# A nanobody against a Crp/Fnr family transcriptional regulator from Persicobacter

Target sequence: MTDVIRELIPENILRENGAQLVEGARGMEIFSEGEAPVFYYQVESGAVKMAHFAEDGREFVQGVFHKGESFGEPAIFGDFPYPSGAFMLEKGRLWKLPSEKLMALLEKRPDLHFKFTRNLSHRLRYKAIMQSENVGAAPQRILRLIEYSMEQAREKKPFLVPLTRQQIADLTGLRVETVIRTIKKLEQKGDLEIADKKVWLK

Starting nanobody, numbered sequentially along the chain: QVQLVESGGALVQPGGSLRLSCAASGFTSSNYSYRWYRQAPGKEREWVAGMNSKGNYKSYEDSVKGRFTISRDDARNTVYLQMNSLKPEDTAVYYCNVTGKTEYWGQGTQVTVSS

This is the structural model for those sequences.
Amino acid sequence: MTDVIRELIPENILRENGAQLVEGARGMEIFSEGEAPVFYYQVESGAVKMAHFAEDGREFVQGVFHKGESFGEPAIFGDFPYPSGAFMLEKGRLWKLPSEKLMALLEKRPDLHFKFTRNLSHRLRYKAIMQSENVGAAPQRILRLIEYSMEQAREKKPFLVPLTRQQIADLTGLRVETVIRTIKKLEQKGDLEIADKKVWLK
Amino acid sequence: QVQLVESGGALVQPGGSLRLSCAASGFTSSNYSYRWYRQAPGKEREWVAGMNSKGNYKSYEDSVKGRFTISRDDARNTVYLQMNSLKPEDTAVYYCNVTGKTEYWGQGTQVTVSS
């Protein structure tokens, strides 16, 4: 099985620059909305969700992050408080690096800095597409998310979708029941393949 | 200087209840995320429950979900852990933890669940 996740900062470089590997339990909050962004985080294992909670308890998911992906770093680069909280979706481990050490590393390694620039640019493009009046139906939302995920992983077809049905639901604003039905429909049309409970973009 | 003082640990029978308190000084509780950890004899310290700085997200380790409730009293600058339906495996030293720019820990309070 090929690992489809590419790390933003190689783990040996994180370790050499003083990053700590910390454990997170399922449901554990990593940082709060409004907190100062004093640490860089990169997923080593498990999954992380960034979300904002309304006063009535409604959840607004901003993103889901897997092995090799980072989260919260726009607040470091932009020098503003975290716009949402971050939470462990699964038990896992995170690289944790003081933000000042991240900035020092990126000054020495502009090639790594460009990885973040590219990543943020693709995220901006994805958000612009998802706000388009041309994206409304469930099949289109799901396919756009999957294409974005493939671009972020720098993978080509056939691409293993690294998201559960519930994660797809959260990120597309669809109910999980709709996602399940729509994925089956897309498989019947030949756009996706379900093998061993996993979804592939063909 | 930030200080955290836990209290409320006691010996209780299985099925009993306790409320732990974490009195904070040197900051307001609304500015920080609070966590409860516990450490049983011979085991690693484990996360039990947490609450974000706004108090609108609360989370619990799977084995305590539905039995434990984290809360706070901003007027008293105190965070609580209400523990119901206690089991022998809940026996541990319970620690209050605050995280942000720097991490702070209390001294711990002993909870013993025994018949």

All structures and binding effects here were computed, and experiments might show otherwise.

## CDR2 and the target's Gly27 loop

The first mutant combined Y57V and S59W. The binder's Tyr57 and Ser59 had both hydrogen-bonded to the backbone of target Gly27, with Tyr57 also resting against target Phe53 and Phe87. Applied to the starting design, the pair was predicted to disfavor binding strongly. No reliable bound arrangement emerged, and neither swap could be blamed alone.

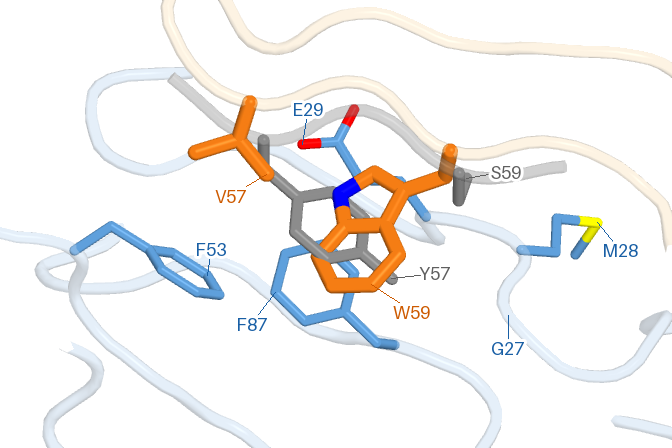
Y57V and S59W near target Gly27, Phe53 and Phe87, with old side chains gray, new ones orange and target residues blue. Only one of the repeated predictions is pictured each time, with dashes for its possible hydrogen bonds; the text goes by what most predictions agree on, which may be fewer bonds.

S59Q lengthened the serine that lay against target Gly27. Predicted binding was impaired. Gln59 still touched Gly27, but neither it nor binder Tyr57 bonded to that backbone. A longer side chain probably fitted poorly so close to the loop.

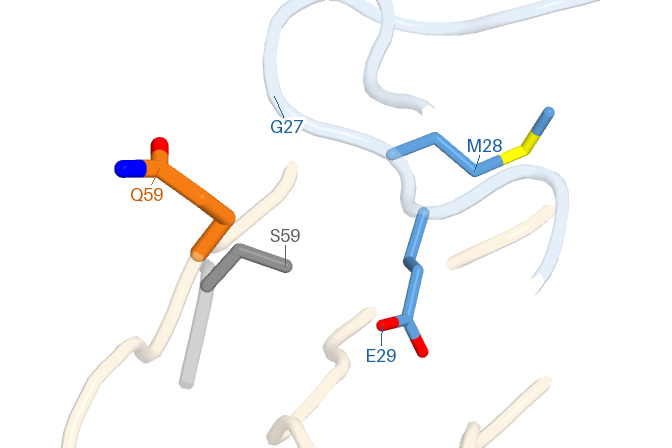
S59Q beside target Gly27, Met28 and Glu29.

Y57F removed the hydroxyl from the tyrosine bonded to target Gly27. It made the nanobody a worse binder in the model. The ring stayed against target Phe53 and Phe87, but the backbone bond disappeared and binder Ser33 changed partners, suggesting that the hydroxyl helped position the nanobody.

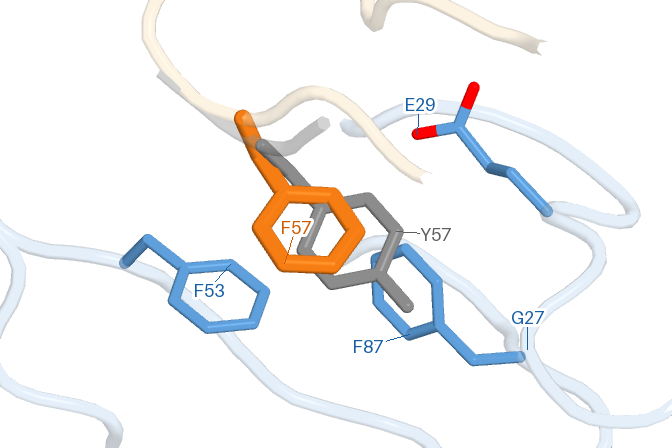
Y57F among target Gly27, Glu29, Phe53 and Phe87.

N52Y replaced an asparagine that only grazed target Glu29 and Ser32. With this swap, recognition was expected to deteriorate sharply. The complex could not be placed with confidence, perhaps because the site had no room for a ring.

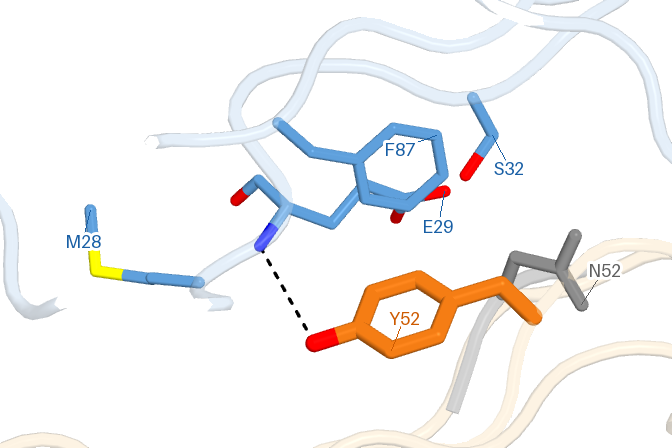
N52Y near target Met28, Glu29, Ser32 and Phe87.

## CDR3 and CDR1 along the target loop

G100P changed a CDR3 glycine in faint contact with target Glu35, Val38 and Phe39. Modelled binding moved neither up nor down to any clear degree. Pro100 leaned on Glu35 without evident benefit, and the swap was not kept.

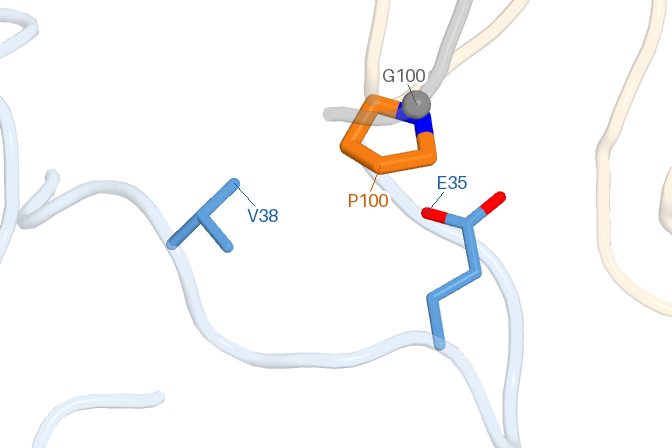
G100P beside target Glu35 and Val38.

R35S shortened a CDR1 arginine that lay on target Met28 and hydrogen-bonded to the backbone of target Glu29. The swap was computed to disfavor binding. Ser35 made no lasting contact, presumably because it could not reach the loop.

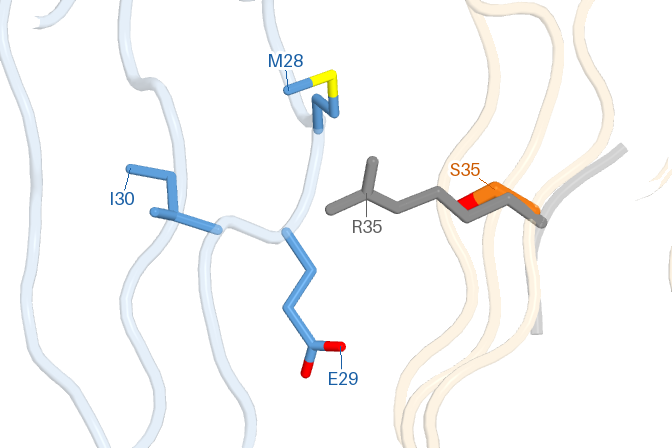
R35S opposite target Met28, Glu29 and Ile30.

## Backbone contacts at target Gly27, Phe53 and Glu29

S59Y put a ring in place of the serine bonded to target Gly27. Modelled binding was impaired. Tyr59 hydrogen-bonded to target Glu29 and touched target Phe87, but both binder bonds to Gly27 were lost. The new contacts apparently did not make up for them.

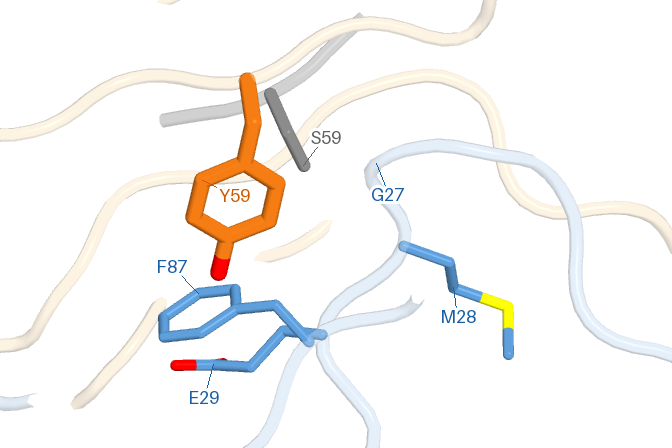
S59Y near target Gly27, Glu29 and Phe87.

N56F replaced an asparagine hydrogen-bonded to the backbone of target Phe53. The mutant was predicted to bind worse. Phe56 settled against target Glu55 instead, and binder Tyr57 lost its bond to target Gly27. A side chain unable to hydrogen-bond may have shifted CDR2.

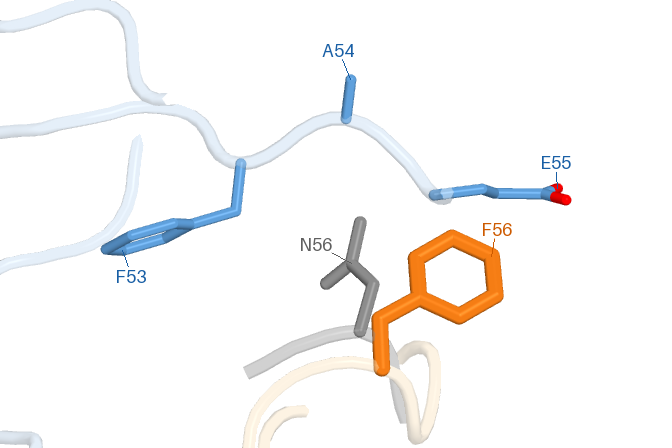
N56F alongside target Phe53, Ala54 and Glu55.

R35F exchanged the arginine contacting target Met28 and Glu29 for an aromatic residue. Recognition was expected to deteriorate greatly, and no dependable complex was obtained. Together with R35S, this suggested that the position needed both reach and a polar tip. The starting sequence remained the working design.

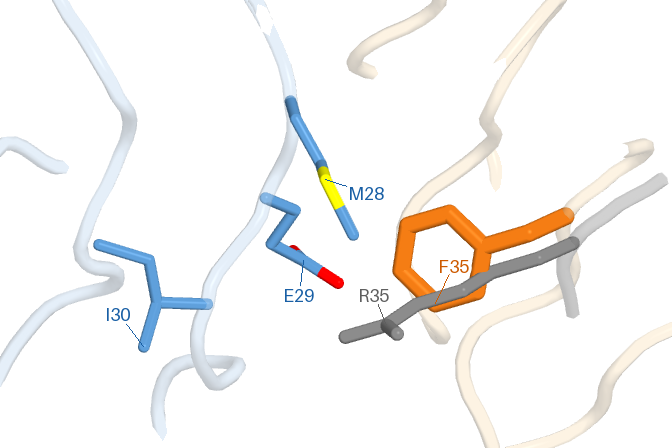
R35F opposite target Met28, Glu29 and Ile30.

## The target's Ser32 to Phe39 stretch

The next mutant paired K58I with T99I. Binder Lys58 had no persistent target contact, while Thr99 in CDR3 just brushed target Glu35. Predicted binding moved upward, and both swaps entered the working design. Ile58 still had no stable partner, but Ile99 and binder Glu103 now met target Phe39. Covering that ring with a hydrophobic side chain was a plausible source of the gain, although neither swap was tried alone.

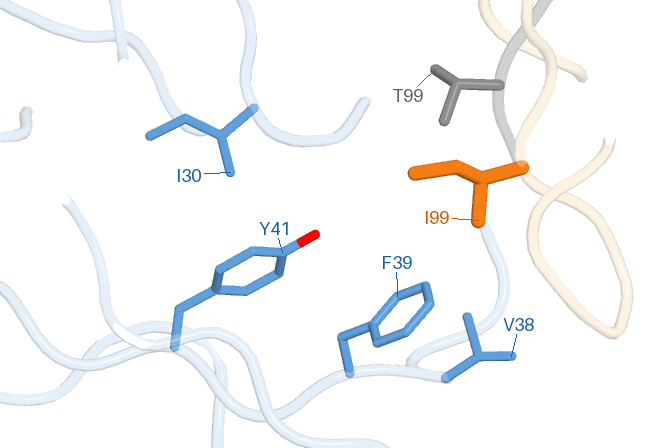
T99I near target Ile30, Val38, Phe39 and Tyr41.

S53R replaced a serine that by then only skimmed target Ser32 and Glu33. Applied to the working design, it was predicted to favor binding and was carried forward. Arg53 made a backbone hydrogen bond to target Ser32 and stretched along target Ser32, Gly34 and Glu35, though binder Ile99 lost contact with target Phe39. A long, positive side chain probably suited this acidic loop.

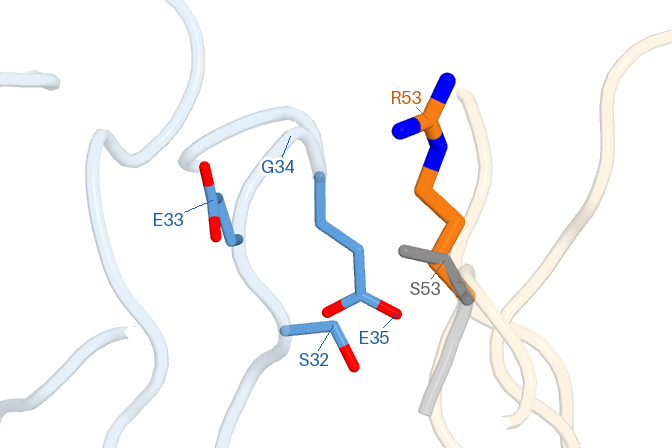
S53R along target Ser32, Glu33, Gly34 and Glu35.

S33G and G100R came together. Binder Ser33 had hydrogen-bonded to target Ser32, and binder Gly100 had lightly touched target Ala36 and Val38. Computed binding was impaired, and the pair was dropped. Gly33 bonded through its backbone to target Glu35, while Arg100 stayed marginal. Either added flexibility at position 33 or unproductive bulk at 100 could have been responsible.

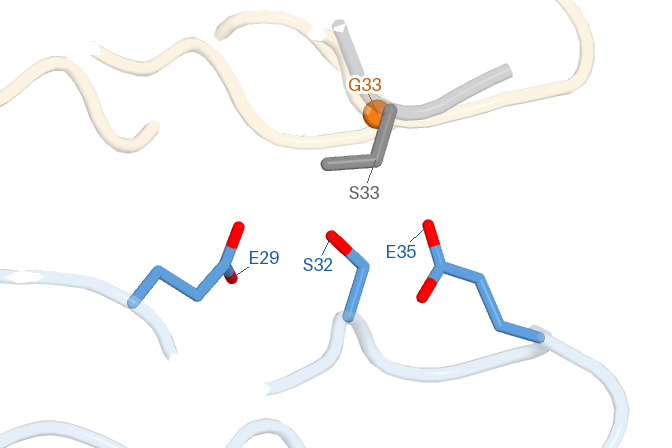
S33G near target Glu29, Ser32 and Glu35.

## Binder hydroxyls facing target Gly27 and Ser32

Y57L removed the tyrosine that bonded to target Gly27 and lay against target Glu29, Phe53 and Phe87. It made the nanobody bind far worse in the model. Leu57 still reached both phenylalanines but lost Gly27 and Glu29. The milder cost of Y57F, albeit in an earlier design, suggested that both ring and hydroxyl mattered.

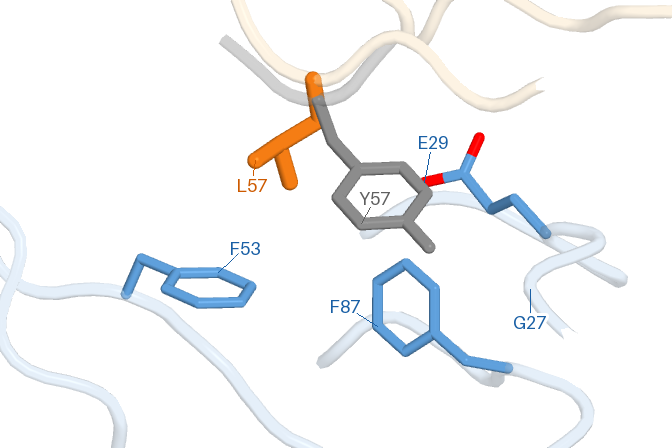
Y57L among target Gly27, Glu29, Phe53 and Phe87.

S33A took the hydroxyl off the serine bonded to target Ser32. Recognition was expected to improve, and the swap joined the working design. Ala33 made only glancing contact with target Ser32 and Glu35, so the contacts did not explain the gain. The hydrogen bond appeared dispensable.

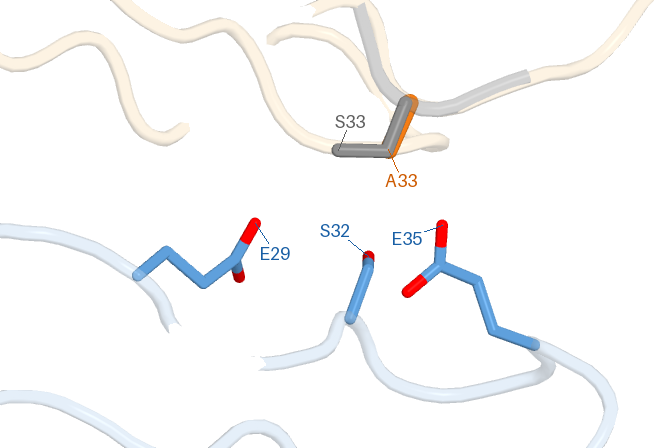
S33A near target Glu29, Ser32 and Glu35.

S59Y was tried again in the updated working design, where the serine still bonded to target Gly27. Modelled binding moved steeply downward, and the serine stayed. Tyr59 rested on target Met28 and Glu29 without the Gly27 bond. Every single swap at this position had lost that bond, making it a likely shared cause.

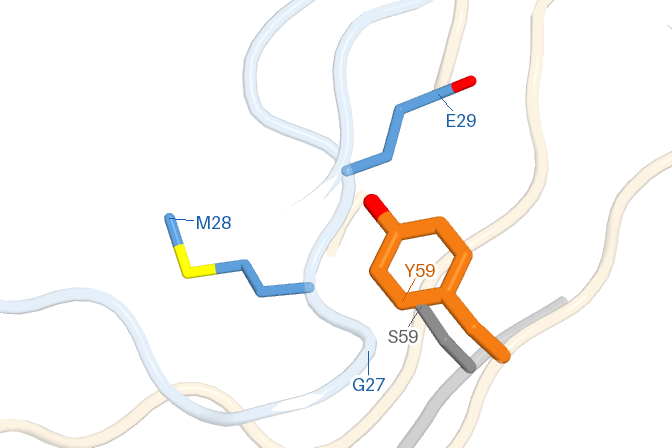
S59Y beside target Gly27, Met28 and Glu29.

## The whole interface

The best design carried S33A, S53R, K58I and T99I. It was predicted to bind far better than the starting nanobody, with moderate confidence in the modelled interface.

Final sequence: QVQLVESGGALVQPGGSLRLSCAASGFTSSNYAYRWYRQAPGKEREWVAGMNRKGNYISYEDSVKGRFTISRDDARNTVYLQMNSLKPEDTAVYYCNVIGKTEYWGQGTQVTVSS

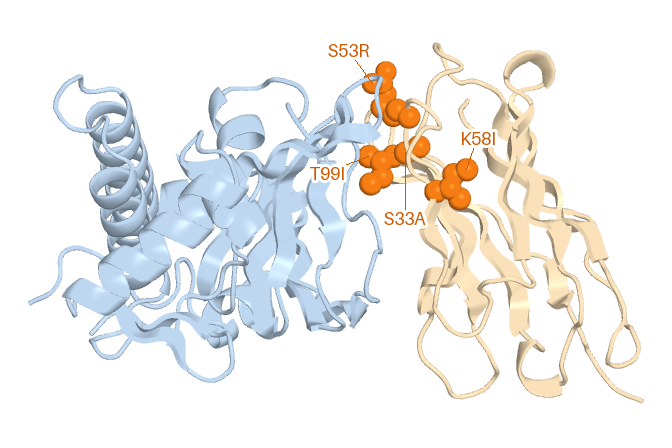
The final complex, with the target pale blue, the binder pale orange and side chains that differ from the start as orange spheres.

The predictions favored a binder that gripped the backbone of target Gly27 with a tyrosine at 57 and a small serine at 59, the tyrosine also covering target Glu29, Phe53 and Phe87. Along the acidic loop they favored long, positive side chains: binder Arg35 and Lys54 ended in salt bridges with target Glu35 and Glu33 respectively, and binder Arg53 lay along the same stretch.

In the final CDR3, hydrophobic Ile99 touched target Val38 and, once more, Phe39, while binder Glu103 paired with target Lys96. The support for Ile99 came only in company with Ile58. Alanine was preferred to serine at binder position 33.

The changes to avoid in the binder, according to the predictions, were aromatic rings at 35, 52 and 56, shortening Arg35, enlarging Ser59, and stripping Tyr57 of its hydroxyl or ring. Extra side-chain contact never compensated for a lost bond to the backbone of target Gly27.